The starting design was a 122-residue nanobody, modelled with all three CDR loops against a mostly helical face of its target, an LpdD-like chaperone-like domain-containing protein from Paenibacillus.

Target sequence: MSETYNEAVLPGADIRVEAIRQGRDWLFLVSGGDAHIGAVSTSWIEAGQWKVATHTVPGHREDELSAAMALHAAEALGTTVTVAAGIHYDKLRKEDIAEVVEQAWRRFTIELDRVSR

Starting nanobody: QWQLVESGGGLVQAGGSLRLSCTASGFIALFPVMGWYRQTAGNEREWVAFITLLGSTNYADSVKGRFTISRDNAKNTVYLQMNSLKPEDTAVYYCAAAPDAGRILTGSGARWGQGTPVTVSS

Folding the sequences together gives this model.
Amino acid sequence: MSETYNEAVLPGADIRVEAIRQGRDWLFLVSGGDAHIGAVSTSWIEAGQWKVATHTVPGHREDELSAAMALHAAEALGTTVTVAAGIHYDKLRKEDIAEVVEQAWRRFTIELDRVSR
Amino acid sequence: QWQLVESGGGLVQAGGSLRLSCTASGFIALFPVMGWYRQTAGNEREWVAFITLLGSTNYADSVKGRFTISRDNAKNTVYLQMNSLKPEDTAVYYCAAAPDAGRILTGSGARWGQGTPVTVSS
Repeated sequence: MSETYNEAVLPGADIRVEAIRQGRDWLFLVSGGDAHIGAVSTSWIEAGQWKVATHTVPGHREDELSAAMALHAAEALGTTVTVAAGIHYDKLRKEDIAEVVEQAWRRFTIELDRVSR
Repeated sequence: QWQLVESGGGLVQAGGSLRLSCTASGFIALFPVMGWYRQTAGNEREWVAFITLLGSTNYADSVKGRFTISRDNAKNTVYLQMNSLKPEDTAVYYCAAAPDAGRILTGSGARWGQGTPVTVSS
């Protein structure tokens, strides 16, 4: 009998995050569901301020999530970070969107903490 | 690229109430945890309360039972209802957003608004 805890039955439970080093910089791949890239965001420091730039595939709404994640990771790691996000679940209800966002951040934070050690 | 805008601060008598609002715009609205810190003159910022995207709330012991945090996800807005205010609650109140509860509690990795001053007169 499978007695999985809550995240196994929640929308977004299959979200995966992979960090890939590019020299001193990092790329994070965030995927879930029918995962194909919806947005790519890069954060970097310029004149003492962290900047973010995003490219969005039309019809996708991961752009705010990837931007928020790129900014957070770049500041935490002190270097340039790119986040590519492809999270797609058919027929999500509005209440399920919040759960997906929370699961994405949970998995992202775990991976970020792992690479920052 | 992003903003956290606080409002609702002001002058109020002890025992009174105020309601603070904070609206997130831009990509910061996707940070799942929002909350409030406050800072009195000469002191470090003190965590007050936070709320998750799913509605879970937490409060500092000093404000439990007097303050209530809530959010309207459709408006990307978090509210802090402050009742039974005391002169000790006088501070600049800062809206905060963070990726998780641990980060909002420590302030590490949190993003901040400009602050809204609250003065509670005796």

Every structure and binding effect described here was predicted by computation rather than measured. Residues are numbered sequentially along each chain, without an antibody numbering scheme.

In CDR1, F27 lay against target A67, A68 and L71, while L30, F31 and P32 gathered around target W105, joined by P99 of CDR3. L53 and L54 of CDR2 rested on the target helix bearing A98 and E102. In CDR3, R103 and R111 formed salt bridges with target D113 and E75, respectively. Each candidate was made from, and compared with, the best design up to that point, called the parent sequence.

The first candidate, F31M in CDR1, was predicted to bind more weakly. The phenylalanine had packed against target A68 and W105. A flexible methionine may have supported the loop less well, but the complex could not be modelled reliably enough to tell.

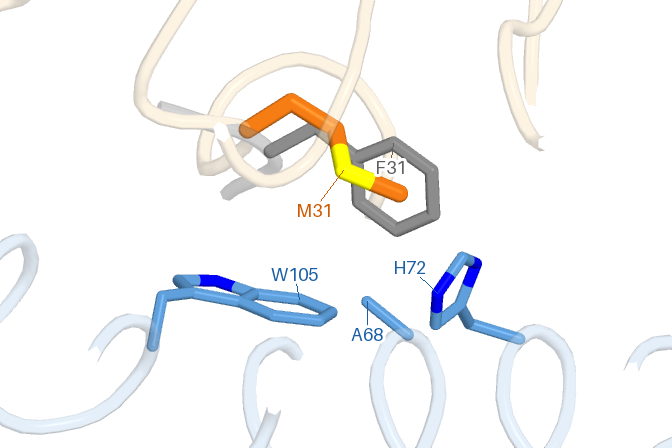
F31M near target A68, H72 and W105, with the old side chain gray, the new one orange and target residues blue. The close-ups each come from a single predicted structure, whose polar contacts are dashed; the text follows the consensus of the predictions, so the two can differ.

With G102R in CDR3, predicted affinity increased. The glycine had made no lasting contact, whereas the arginine formed a salt bridge with target D113. Its long, positively charged side chain probably helped by reaching this acidic residue. The candidate became the parent sequence.

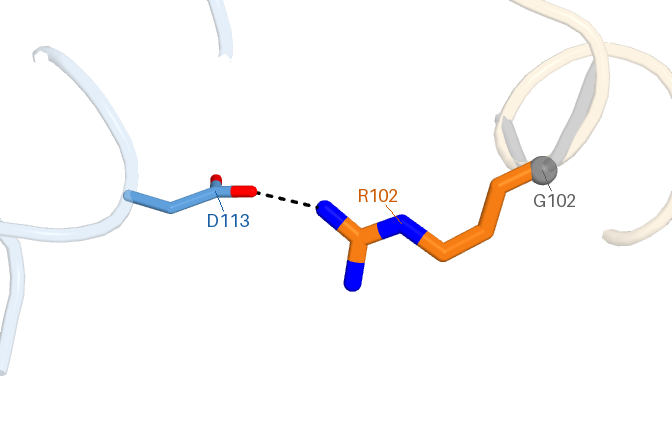
G102R beside target D113.

Combining L53F in CDR2 with D100Y in CDR3 lowered predicted affinity. Binder L53 had touched target A98, V101 and E102, with a backbone hydrogen bond to E102; phenylalanine kept only A98. The new tyrosine packed against target R106 and T109, while CDR1 contacts shifted and binder Q1 lost its hydrogen bond to target V52. A poorer CDR2 fit may have outweighed the added packing, but neither mutation was tested alone.

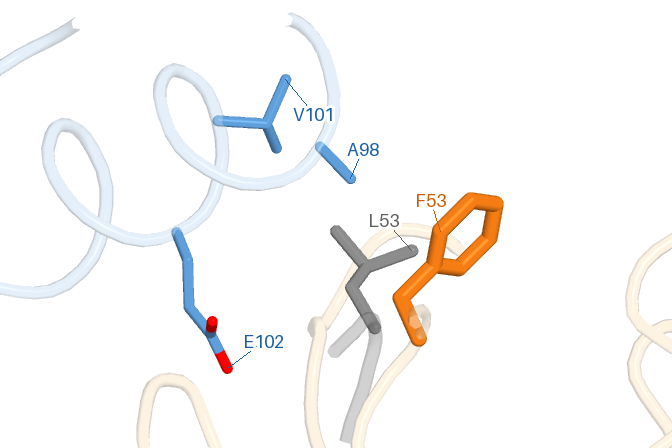
L53F with target A98, V101 and E102.

L30Y in CDR1 left predicted affinity about the same, and the parent sequence was kept. Like leucine, tyrosine lay against target E64, L65 and V101 and hydrogen-bonded through its backbone to W105. The site apparently had room for a ring but gained nothing from it.

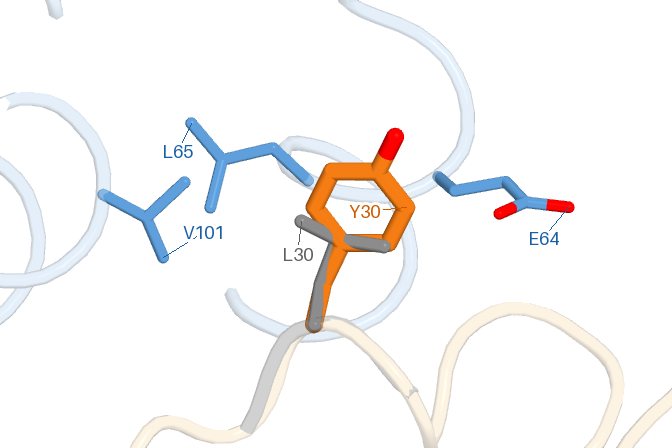
L30Y among target E64, L65 and V101.

The CDR3 mutation P99E was predicted to weaken binding greatly. Proline had sat against target H72 and W105, and no dependable binding arrangement emerged with glutamate. Replacing a rigid, nonpolar ring with a flexible, charged chain plausibly harmed both loop shape and packing against these aromatic residues.

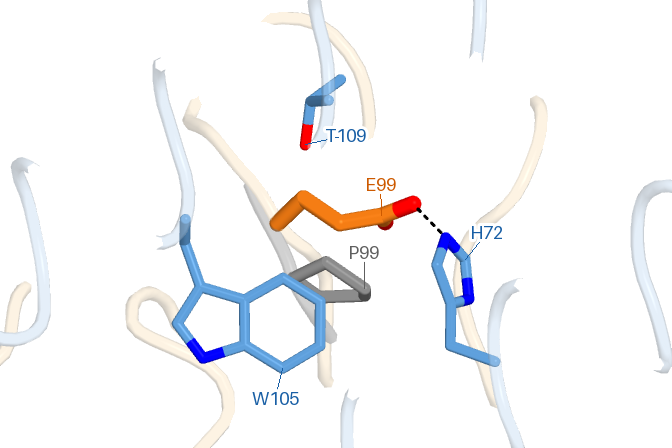
P99E near target H72, W105 and T109.

Predicted affinity was essentially unchanged by F27N in CDR1, which was not carried forward. Phenylalanine had covered target E64, A67, A68 and L71. Asparagine touched target V52 and A67, and its backbone hydrogen-bonded to that of A68. This bond may have offset the lost packing and the contacts that binder L30, L53 and R103 gave up.

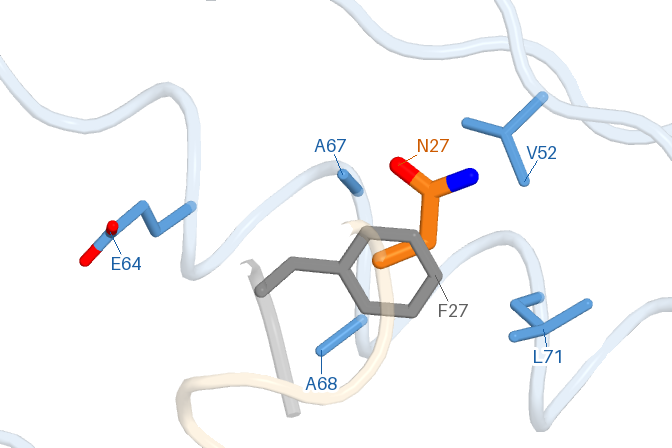
F27N with target V52, E64, A67, A68 and L71.

P32L, also in CDR1, gave a much lower predicted affinity. Proline had rested on target E102 and W105, and the leucine candidate could not be placed with confidence. The position may have needed proline's compactness, its restraint on the backbone, or both.

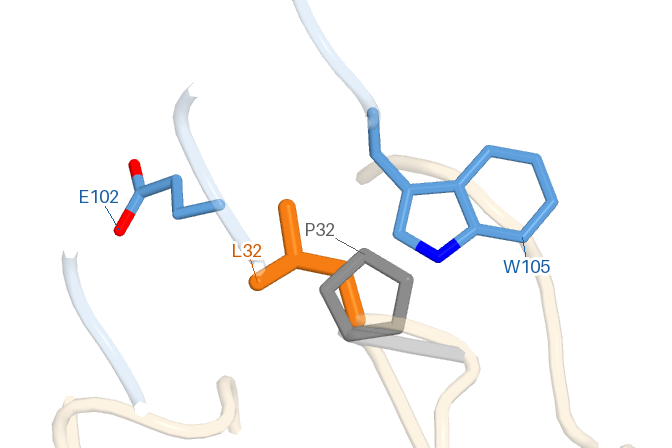
P32L beside target E102 and W105.

The candidate carrying D100N in CDR3 was predicted to bind more weakly. Both residues only grazed target T109, so direct contacts did not explain the result. Elsewhere, binder L53 lost its packing and hydrogen bond with target E102, and binder R103 its hydrogen bond to target H72, suggesting an indirect effect of removing the charge.

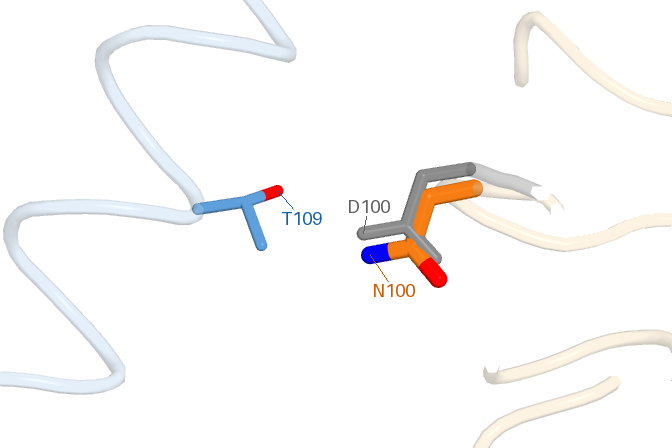
D100N next to target T109.

F27I and F31L, made together in CDR1, were predicted to strengthen binding. I27 kept target A67, A68 and L71 but gave up E64, while L31 kept target W105 but gave up A68. The smaller aliphatic side chains may have seated the loop more comfortably, although the contacts did not account for the gain or assign it to either mutation. Both joined G102R in the parent sequence.

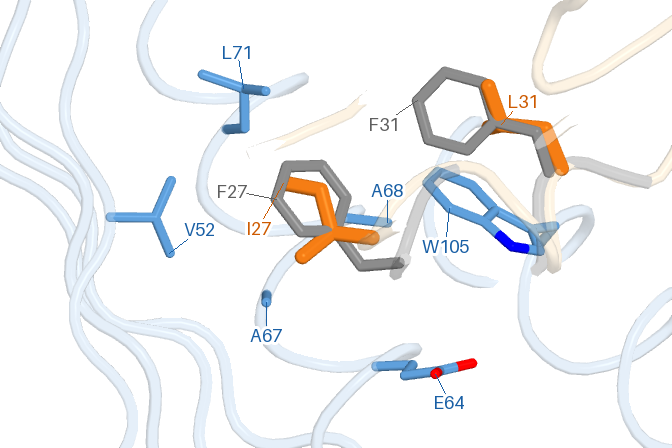
F27I and F31L with target V52, E64, A67, A68, L71 and W105.

With P32Y, predicted affinity decreased sharply. The proline had packed against target E102 and W105, and again no trustworthy complex was obtained without it. An aliphatic and an aromatic replacement had now fared alike, which suggested that hydrophobic bulk could not stand in for proline's shape.

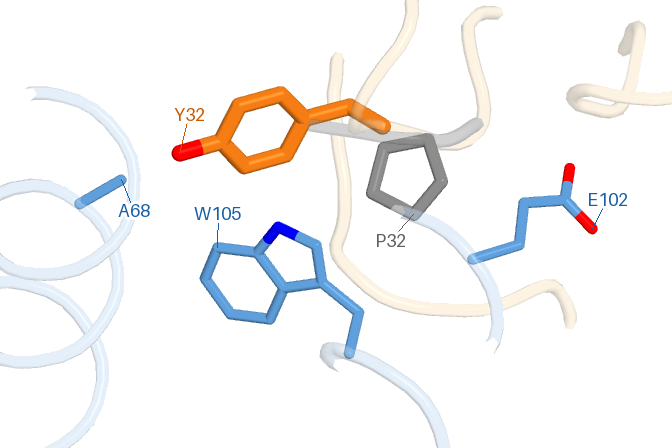
P32Y, laid onto the parent's pose, near target A68, E102 and W105.

R103K in CDR3 was predicted to weaken binding. Lysine preserved the salt bridge to target D113 but lost arginine's packing on T109. Binder L30, P32 and R111 also lost packing on target V101, E102 and L71, respectively. Charge alone seemed insufficient, perhaps because arginine's longer reach and flat end let it serve both neighbors.

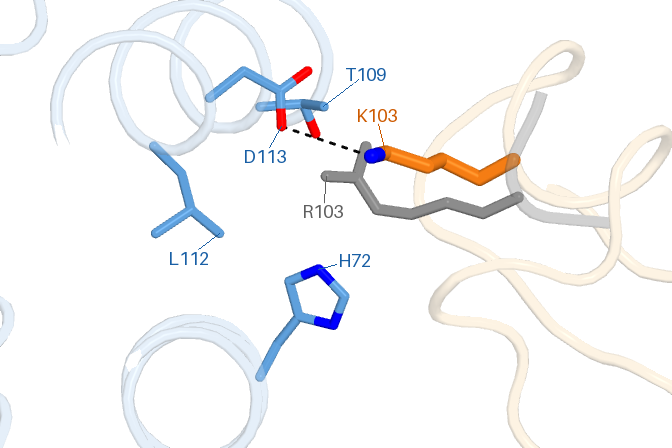
R103K with target H72, T109, L112 and D113.

For R103L, at the same position, predicted affinity was also lower. Leucine merely brushed target H72, with neither the D113 salt bridge nor the T109 packing, and binder L30 slipped off target V101. A shorter, uncharged side chain appeared poorly matched to this polar patch.

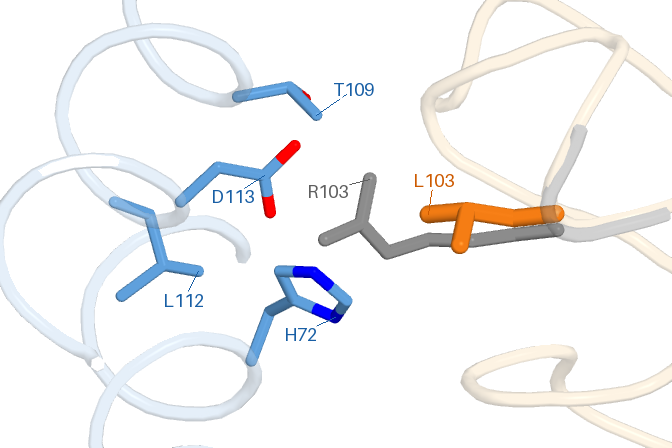
R103L with target H72, T109, L112 and D113.

The I27N candidate was predicted to bind far more weakly. Isoleucine had packed on target A67, A68 and L71, a nonpolar patch that asparagine only skimmed. Binder L30 and P32 lost target V101 and E102, respectively, although binder P99 gained target T109. Asparagine had been tolerated earlier, but alongside F31 and with a backbone hydrogen bond not seen here. Its effect therefore probably depended on the surrounding loop and on the residue it replaced.

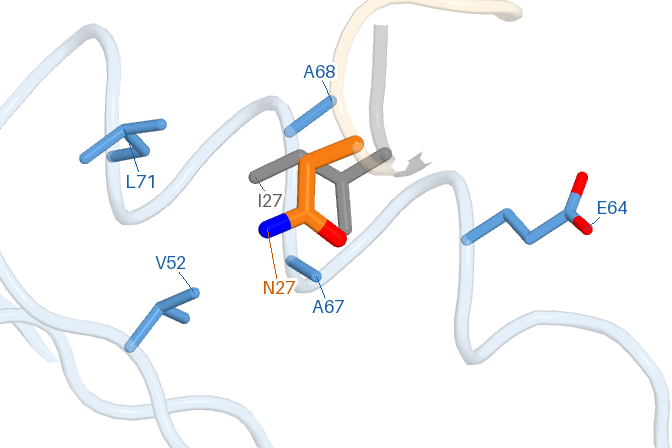
I27N near target V52, E64, A67, A68 and L71.

I27L made no appreciable difference to predicted affinity, so isoleucine stayed. Leucine held target A67 and A68 but not L71. Binder D100 gained a hydrogen bond to target T109, while binder L30 and P32 again lost target V101 and E102. Either branched hydrocarbon seemed adequate for this patch.

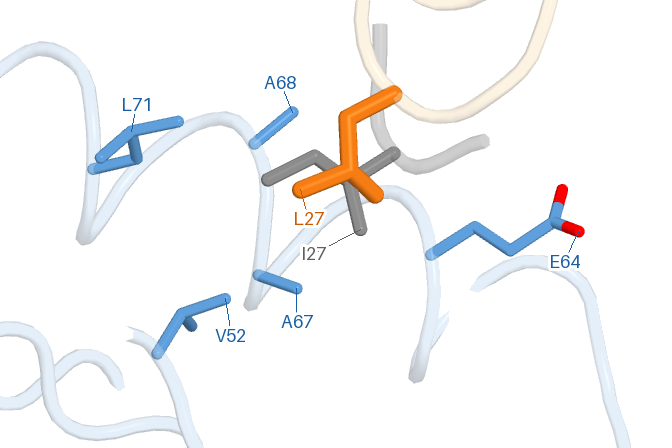
I27L near target V52, E64, A67, A68 and L71.

When L31F in CDR1 was paired with L53Y in CDR2, predicted affinity was much lower. F31 kept target W105 and regained A68. Y53 retained target A98 and the backbone hydrogen bond to E102, but no longer packed on V101 or E102. Binder L30, P32 and R111 also lost packing, though D100 gained a hydrogen bond to target T109. Both aromatic replacements of L53 had shed the same packing, hinting that rings fitted poorly there, but restoring F31 may also have contributed.

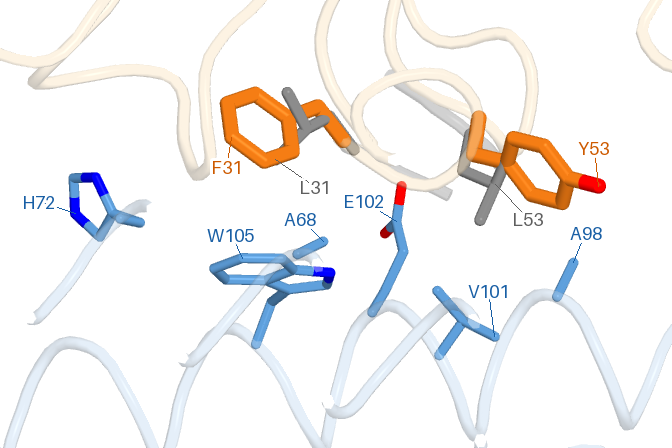
L53Y and L31F with target A68, H72, A98, V101, E102 and W105.

Together, G26Y and L30D in CDR1 caused a large decrease in predicted affinity. Glycine had scarcely reached target E64, while leucine had nestled against E64, L65 and V101. The candidate had no reliably modelled position. Aspartate would put a negative charge beside a glutamate and two nonpolar residues, and tyrosine could strain a loop shaped around glycine, so either might have been responsible.

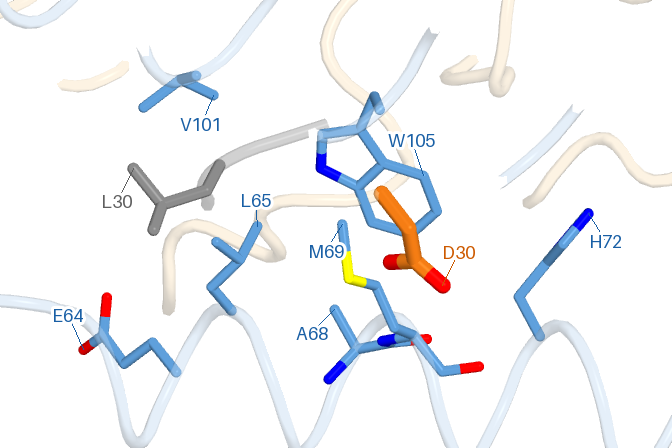
L30D, laid onto the parent's pose, among target E64, L65, A68, M69, H72, V101 and W105.

The candidate with L30M was predicted to bind more tightly and became the parent sequence. Methionine kept leucine's packing on target E64, L65 and V101 and the backbone hydrogen bond to W105. These unchanged partners did not explain the gain, though an unbranched, flexible chain may have followed the surface more closely than leucine or tyrosine.

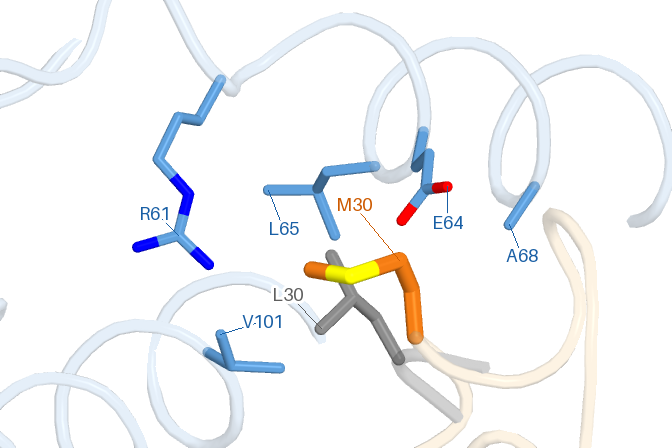
L30M among target R61, E64, L65, A68 and V101.

The best design of the series thus carried F27I, L30M, F31L and G102R. Its predicted affinity was far higher than that of the starting design, and its interface was modelled with moderate confidence.

Final nanobody: QWQLVESGGGLVQAGGSLRLSCTASGIIAMLPVMGWYRQTAGNEREWVAFITLLGSTNYADSVKGRFTISRDNAKNTVYLQMNSLKPEDTAVYYCAAAPDARRILTGSGARWGQGTPVTVSS

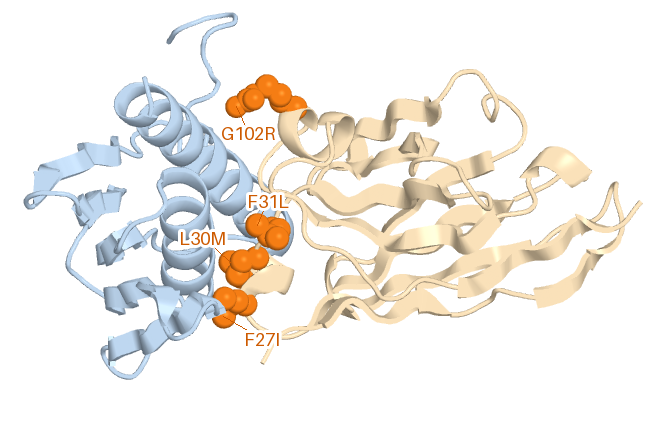
The final complex, with the target pale blue, the binder pale orange and side chains that differ from the start shown as orange spheres.

Against this target, the predictions favored a nonpolar center with positive charges alongside. In CDR1, that meant isoleucine or leucine at 27 over target A67 and A68, methionine at 30 against target L65 and V101, and leucine at 31, introduced together with I27, against target W105. Binder prolines at 32 and 99 completed the packing around that tryptophan, and leucines at 53 and 54 covered the target helix around A98 and E102. Binder arginines at 102 and 103 paired with target D113, and R111 with target E75, although positions 54 and 111 were never varied.

The predictions disfavored replacing either proline, exchanging binder R103 even for lysine, and placing methionine at 31, asparagine at 100, or asparagine at 27 alongside L31. Aromatic rings at 53, tyrosine at 26 and aspartate at 30 also looked best avoided, though that evidence came only from paired mutations.